# Editing a nanobody against a Streptomyces DsbA family protein

A leucine on a loop between helices offers a hydrophobic foothold on the target, a DsbA family protein from Streptomyces nitrosporeus. The binder is a 117-residue nanobody. All structures here are modelled, and every effect on binding is a computed estimate that no experiment has tested.

Target sequence: MSDSTSAAPVVLDAWFDLECPDCHQALTDVHALRARYGDRLEIRLRHFPLEKHKHAYAAAQAAEEAVAQGLGWPYAEAVLARTAGLARGGEPVLLEVARRLGLDAEEFDTALIDGRHLLIVDADQAEGKAIGVTGTPTYVIGDQRLDGGKSQEGLRARIEEIADRLLADRD

Starting nanobody: EVQLVESGGGLVQPGGSLRLSCVGSGRSLSDYAMGWYRQAPGQEPEFLARILIDGRTNYADSVKGRFTISRDLAKSTVYLQMDYLKPEDTAVYYCNAITSRFAEEAWGQGTQVTVSS

Here is the predicted structure of the unmutated complex.
Amino acid sequence: MSDSTSAAPVVLDAWFDLECPDCHQALTDVHALRARYGDRLEIRLRHFPLEKHKHAYAAAQAAEEAVAQGLGWPYAEAVLARTAGLARGGEPVLLEVARRLGLDAEEFDTALIDGRHLLIVDADQAEGKAIGVTGTPTYVIGDQRLDGGKSQEGLRARIEEIADRLLADRD
Amino acid sequence: EVQLVESGGGLVQPGGSLRLSCVGSGRSLSDYAMGWYRQAPGQEPEFLARILIDGRTNYADSVKGRFTISRDLAKSTVYLQMDYLKPEDTAVYYCNAITSRFAEEAWGQGTQVTVSS
Repeated sequence: MSDSTSAAPVVLDAWFDLECPDCHQALTDVHALRARYGDRLEIRLRHFPLEKHKHAYAAAQAAEEAVAQGLGWPYAEAVLARTAGLARGGEPVLLEVARRLGLDAEEFDTALIDGRHLLIVDADQAEGKAIGVTGTPTYVIGDQRLDGGKSQEGLRARIEEIADRLLADRD
Repeated sequence: EVQLVESGGGLVQPGGSLRLSCVGSGRSLSDYAMGWYRQAPGQEPEFLARILIDGRTNYADSVKGRFTISRDLAKSTVYLQMDYLKPEDTAVYYCNAITSRFAEEAWGQGTQVTVSS
């Protein structure tokens, strides 16, 4: 007996590099979008580790281990708060973030060694390249790609414009 | 928004035990990874224990074997059982709730635990 239905959320793919300071800056917009749209907007973390960021590939794999443990976004956001520390300290920083959040950090170390999440990260990176992602942050919503790599000014307003249109069209 | 209220703190002798409670309201605790932290004056907050949404538990090395986190979802309550208490455990203890969807956290007001003769 179903007494109500709700429309599926509008999906915003956030193509992020977890060693990228611009992606840390982008969290202000991510938080504002969550506050405005709630469950009507699903913000997905998509991995696009840039080759110039020495530890971004490991950080993406660590974030997937956090997803497996049920705290993907909390982990990703905590790593983003430490991009300079990650650049200097490498994988030990990834384990410390896991410990501070109360995740199983021994499993994180194992996952980075055995590469269990490599295929997920590689598939995201390949998909990002195929749809034209060249820098981070890059957002994809309603088949539109919005590049935040050079400037994030006005980007949230544009995302809101597209989201509002997509939500209105399905009513 | 989940609201958290801790209780059960107090004065206890070294070697003693204490059980902290954290009652949640506003939302089901089943949607949150619940945890306990503590903070002594002039120190950074220290992670102690987490119970994940699926029920798995993790502990800081400093309290493994002495502290046990558990929950009773029907009573909207999370517990921290603390055994073999030491003077170094003296701190304000905080209950924490974090959702799997983002890093926003809810915190309780804290409850004082003092371990002294």

Numbering is sequential along each chain, not by an antibody scheme. Edits are always in the nanobody, whose binding loops are CDR1, CDR2 and CDR3. Each variant is made from and compared with the incumbent, the best design so far.

1. The edits p.Arg56Tyr, p.Ser100Val and p.Phe102Tyr come together. In CDR2, Arg56 hydrogen-bonds to the backbone of target Ala68. In CDR3, Ser100 grazes the target from Gly70 to Pro74, and Phe102 rests on target Arg34. Is the set affinity-enhancing, affinity-reducing or affinity-neutral? Result: Strongly affinity-reducing, by prediction. No reliable bound arrangement emerges. Losing the Arg56 hydrogen bond may contribute, but no single edit can be blamed.

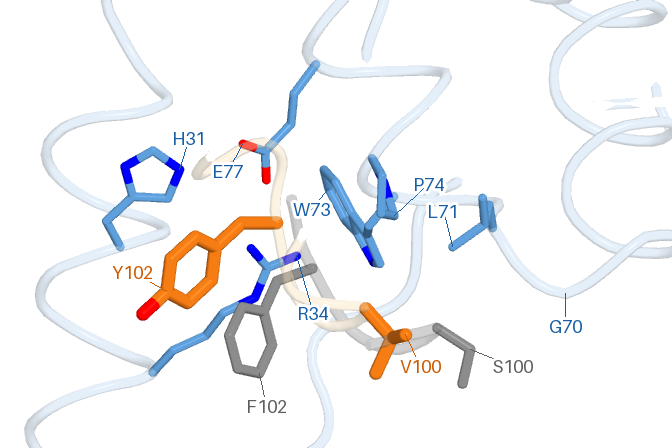
The edits p.Ser100Val and p.Phe102Tyr near target Arg34, Leu71 and Pro74, with old side chains gray, new ones orange and target residues blue. Dashes in these pictures mark polar contacts in a single prediction; the text counts only contacts that most of the models share.

2. The edit p.Phe102Ile replaces the ring lying against target Arg34 with a branched aliphatic group. Does it undermine what the incumbent does well? Result: No, predicted binding roughly keeps pace, and the incumbent stays. Ile102 makes no lasting target contact, while binder Ser100 settles against target Leu71. The ring may contribute little, or the new contact may offset its loss.

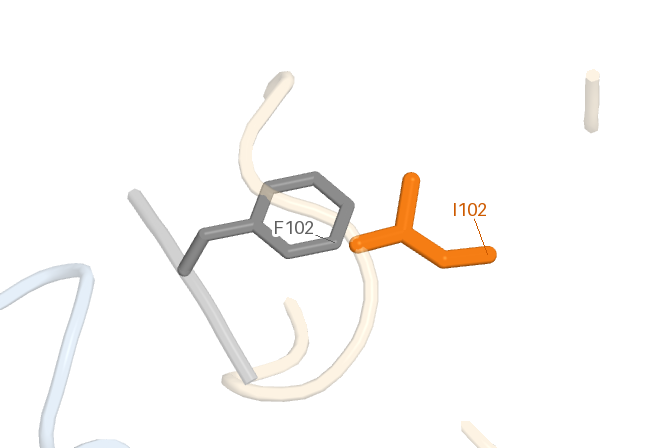
The edit p.Phe102Ile, with the old binder laid onto the new pose.

3. The edit p.Arg50Leu changes a CDR2 arginine that hydrogen-bonds to the backbone of target Leu101 and lies against target Gly102. Does the variant hold onto the target as well as before? Result: No, it is predicted to hold on far less well. The model finds no convincing complex. A leucine side chain is shorter and cannot donate a hydrogen bond, so an anchor is probably lost.

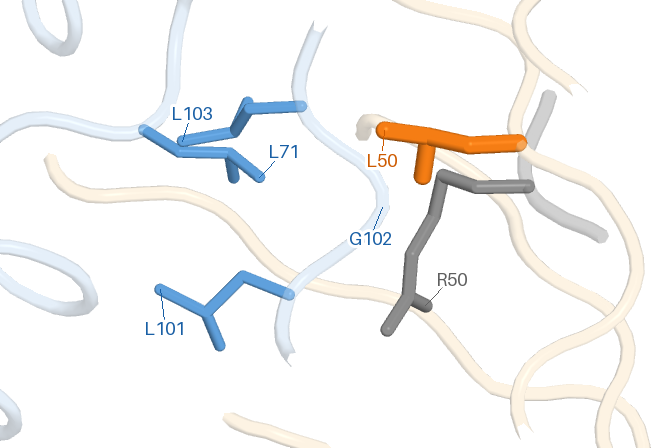
The edit p.Arg50Leu beside target Leu71, Leu101, Gly102 and Leu103.

4. The edit p.Asn58Lys replaces a CDR2 amide that hydrogen-bonds to the backbone of target Gly102 and touches both it and target Asp104. If the budget covers only improved binders, does this one qualify? Result: It does not; predicted binding falls steeply. The nanobody cannot be placed with confidence. Although lysine could in principle pair with the aspartate, the short amide probably fits the target backbone in a way a long, flexible amine cannot.

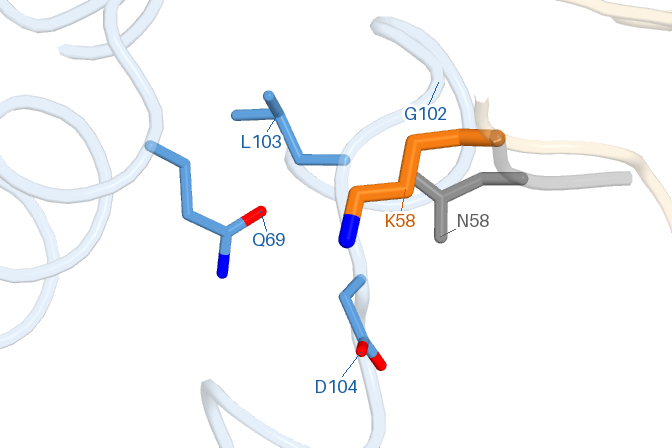
The edit p.Asn58Lys beside target Gly102, Leu103 and Asp104.

5. The edit p.Phe102Arg puts a positive charge in place of the ring on target Arg34. Which label fits: beneficial, detrimental or neutral? Result: Detrimental to predicted binding. Arg102 forms a backbone hydrogen bond with target Arg34 and a salt bridge with target Asp39, and binder Ser100 meets target Leu71. These gains do not explain the decline, so an attractive contact alone is no guarantee of improvement.

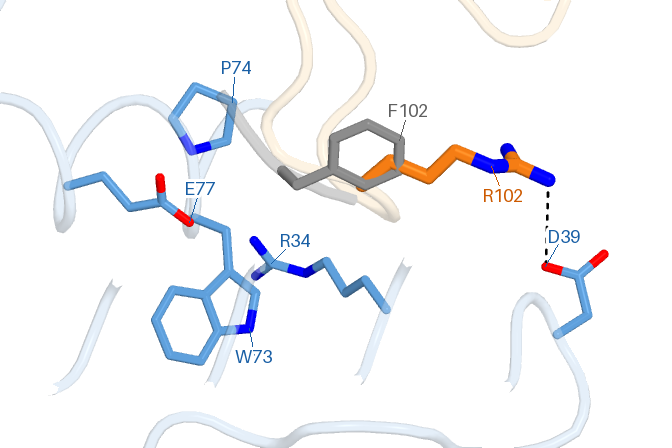
The edit p.Phe102Arg near target Arg34, Asp39 and Trp73.

6. The edit p.Ala33Leu enlarges a CDR1 residue whose methyl group sits against target Leu71. Judge the variant: does binding drop? Result: Yes, predicted binding drops sharply. No dependable pose is found. The likely cause is crowding, since even a hydrophobic partner for the target leucine has to fit the available space.

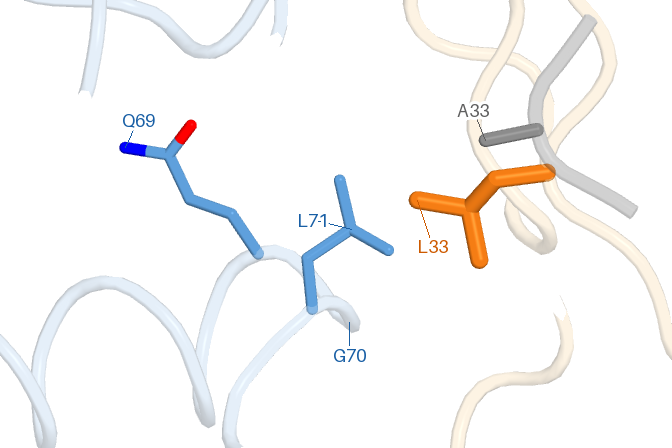
The edit p.Ala33Leu beside target Gln69, Gly70 and Leu71.

7. The edit p.Thr99Gln lengthens a CDR3 residue that only brushes target Leu71 and Pro74. Does it enhance affinity, reduce it or leave it unchanged? Result: It enhances predicted affinity, and the variant becomes the incumbent. Gln99 has just a glancing contact with target Pro74, so contacts do not account for the gain. Removing threonine's branch near the backbone may let the loop sit more comfortably.

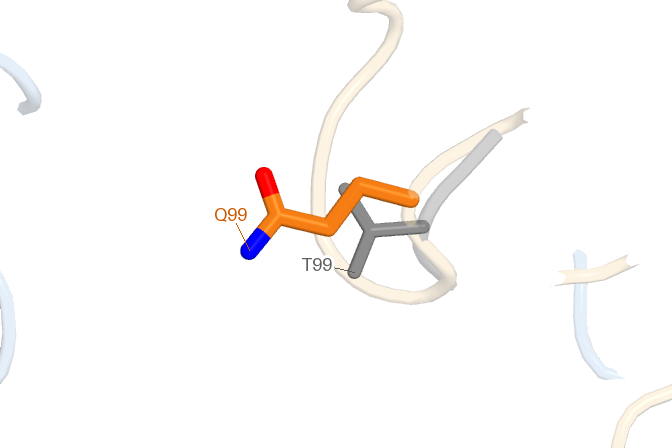
The edit p.Thr99Gln, with no target residue close enough to draw.

8. The edits p.Leu52Phe, p.Arg101Val and p.Phe102Tyr are combined. In the incumbent, CDR2 Leu52 leans on target Gln69, Arg101 forms a salt bridge with target Asp39, and Phe102 lies against target Arg34. Do they undermine the incumbent's strengths? Result: No, they are predicted to build on them, and all three carry forward. Phe52 reaches target Gln69, Leu71 and Leu103. Val101 gives up the salt bridge, while Tyr102 stays on target Arg34 and adds a backbone hydrogen bond to it. Binder Arg56 and Asn58 gain hydrogen bonds to the backbones of target Gln69 and Leu103, respectively. Fuller packing by Phe52 is a plausible reason, but the edits are not tested separately.

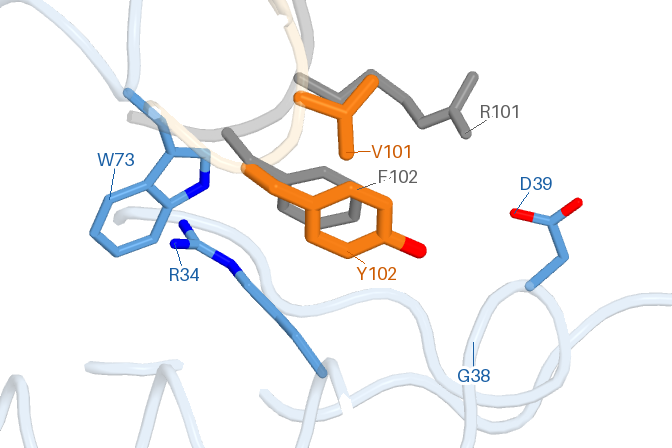
The edits p.Arg101Val and p.Phe102Tyr near target Arg34, Gly38, Asp39 and Trp73.

9. The edit p.Phe52Trp enlarges the ring nestled among target Gln69, Leu71 and Leu103. Does the variant still grip the target as well? Result: No, its computed grip is much weaker. No trustworthy complex emerges, which suggests that the double ring is too bulky for this space.

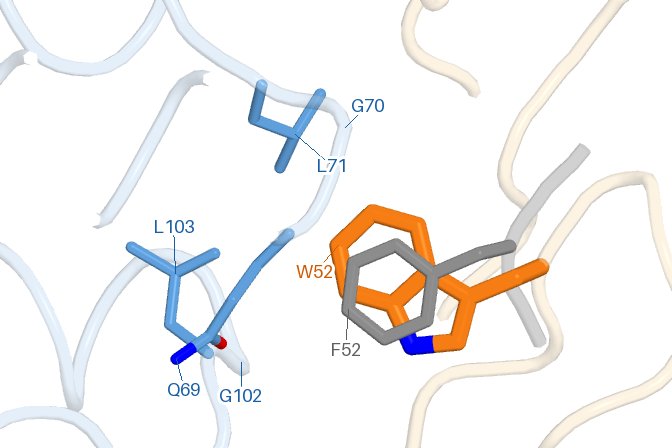
The edit p.Phe52Trp among target Gln69, Leu71 and Leu103.

10. The edits p.Phe52Leu, p.Tyr102Gly and p.Ala103Gln come together. Phe52 contacts target Gln69, Leu71 and Leu103, Tyr102 engages target Arg34, and CDR3 Ala103 rests on target Pro74 and Glu77. Does the variant earn a place in a budget reserved for better binders? Result: It does not; predicted binding goes far down. Leu52 and Gly102 scarcely reach the former partners, and binder Arg56 and Asn58 lose their bonds to target Gln69 and Leu103. Gln103 meets target Arg34 and hydrogen-bonds to it. Losing both rings probably outweighs that gain, though each edit's share is unknown.

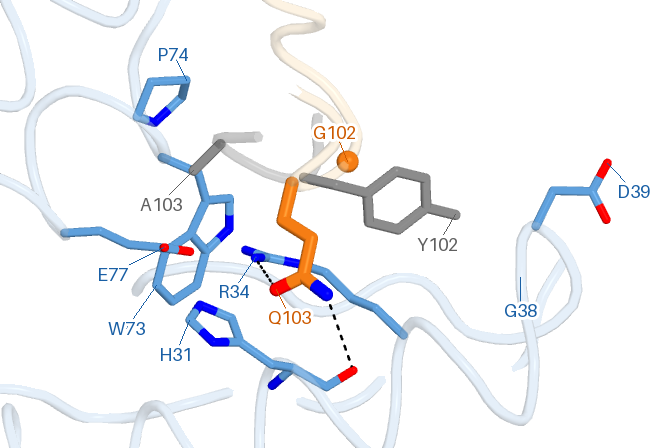
The edits p.Tyr102Gly and p.Ala103Gln near target Arg34, Asp39, Pro74 and Glu77.

11. The edit p.Ile98Tyr replaces a CDR3 side chain seated on target Leu71 and Pro74. Is it beneficial, detrimental or neutral? Result: Highly detrimental to predicted binding. Tyr98 keeps those partners and adds target Gly70, but the nanobody shifts. Binder Arg27 and Glu44 gain salt bridges with target Asp39 and Arg100, respectively. Meanwhile binder Tyr37 and Arg56 lose their bonds to the backbones of target Arg100 and Gln69, and Phe52 leaves target Leu71. The larger side chain seems to lever the interface out of register.

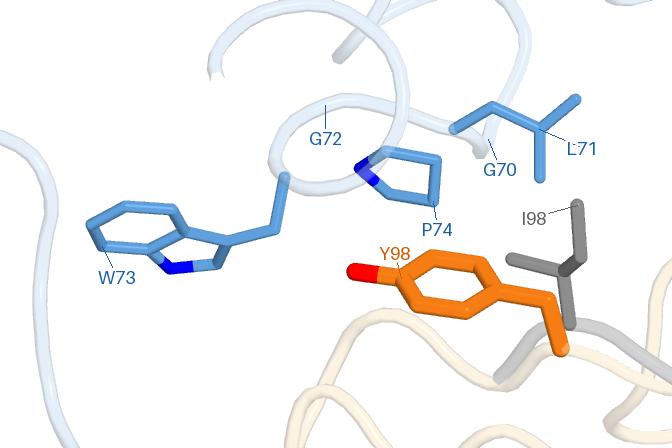
The edit p.Ile98Tyr near target Gly70, Leu71 and Pro74, with the old binder laid onto the new pose.

12. The edit p.Ser100Pro changes a serine that skims target Gly70, Leu71, Trp73 and Pro74. In your judgement, does binding drop? Result: No, it is predicted to climb, and this variant becomes the incumbent. Pro100 sits against target Leu71. Its ring offers nonpolar surface and restricts the backbone, which may hold CDR3 in a shape suited to the site.

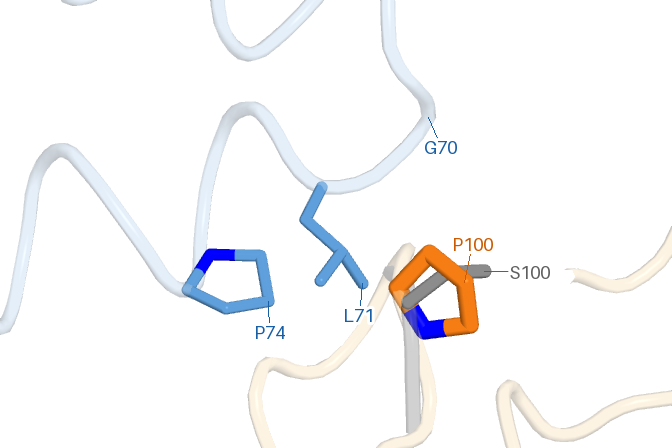
The edit p.Ser100Pro beside target Gly70, Leu71 and Pro74.

13. The edit p.Phe52Tyr adds a hydroxyl to the ring touching target Gln69, Leu71 and Leu103. Which category applies: affinity-enhancing, affinity-reducing or affinity-neutral? Result: Strongly affinity-reducing in the model. Tyr52 stays on target Gln69 and Leu71 and hydrogen-bonds to the backbone of target Gly102, but no longer packs against target Leu103. The new bond probably fails to repay the cost of fitting a polar group into a snug, largely nonpolar space.

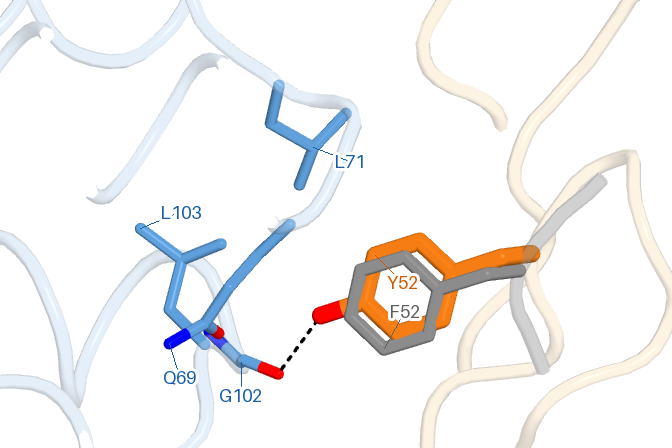
The edit p.Phe52Tyr among target Gln69, Leu71, Gly102 and Leu103.

14. The edit p.Ala33Leu returns, now in a design where Ala33 only grazes target Leu71. Does it undermine the incumbent? Result: Yes, it is predicted to undermine it severely. Again no credible pose appears. A light contact apparently need not mean there is room for a larger side chain.

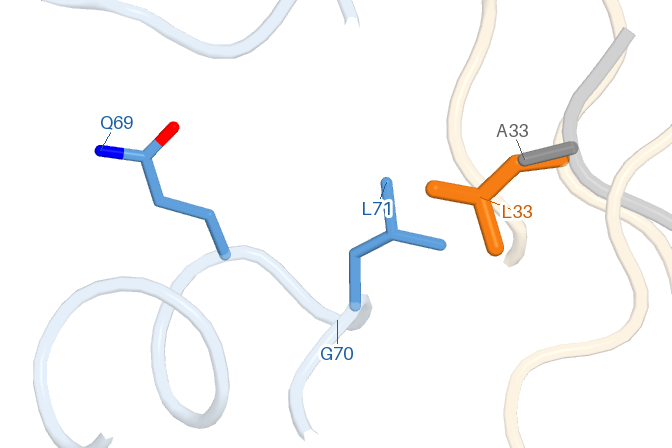
The edit p.Ala33Leu near target Gln69, Gly70 and Leu71.

15. The edit p.Pro100Gly removes the ring resting on target Leu71. Does the variant hold on as well as before? Result: No, it is expected to hold on much less well. Gly100 makes only faint contact with target Leu71 and its neighbours. Lost packing and a more flexible loop may both contribute.

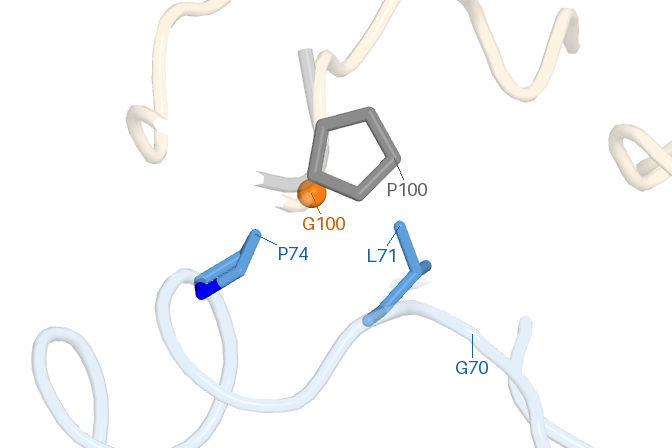
The edit p.Pro100Gly beside target Gly70, Leu71 and Pro74.

16. The edit p.Pro100Tyr exchanges the same proline on target Leu71 for a large aromatic residue. With funds only for improved binding, does it qualify? Result: It does not; computed binding goes down heavily. Despite its size, Tyr100 merely skims the target from Gly70 to Pro74. A potentially repulsive approach between binder Asp61 and target Glu106 disappears without rescuing the variant. Proline's compact shape and rigidity seem to matter more than bulk.

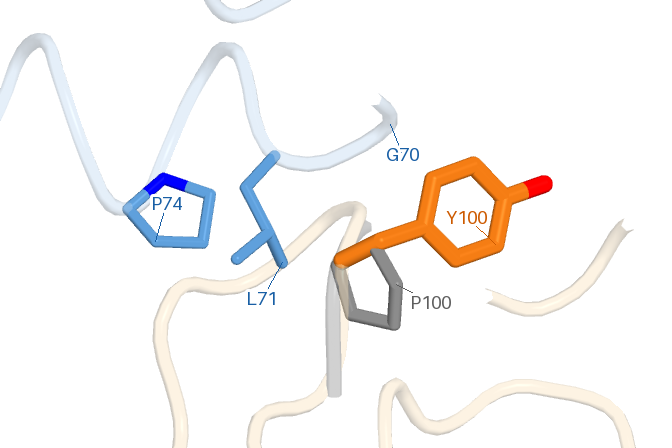
The edit p.Pro100Tyr beside target Gly70, Leu71 and Pro74.

The best design overall is variant 12, predicted to bind far better than the start and with a confidently modelled interface. It carries p.Leu52Phe, p.Thr99Gln, p.Ser100Pro, p.Arg101Val and p.Phe102Tyr.

Final nanobody: EVQLVESGGGLVQPGGSLRLSCVGSGRSLSDYAMGWYRQAPGQEPEFLARIFIDGRTNYADSVKGRFTISRDLAKSTVYLQMDYLKPEDTAVYYCNAIQPVYAEEAWGQGTQVTVSS

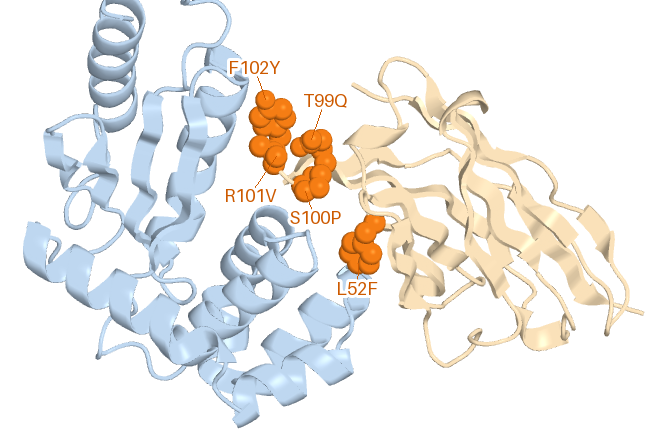
The whole final complex, with the target pale blue, the binder pale orange and side chains that differ from the start shown as orange spheres.

The predictions favor a binder that surrounds target Leu71 with closely fitted nonpolar side chains: phenylalanine at 52, isoleucine at 98 and proline at 100, with a small alanine at 33. They also favor hydrogen bonds to the target backbone. Binder Tyr37, Arg50 and Asn58 supply these along target Arg100 to Leu103, and binder Arg56 does so at target Gln69, though only Arg50 and Asn58 are tested individually.

Elsewhere on the binder, glutamine is favored over threonine at 99 for unclear reasons. Tyr102 lies against target Arg34, at a position where isoleucine does about as well as phenylalanine and arginine does worse. The predictions argue against extra bulk at 33 or 98, tryptophan or tyrosine at 52, glycine or tyrosine at 100, leucine at 50 and lysine at 58, and against trading a close fit for a new salt bridge or hydrogen bond.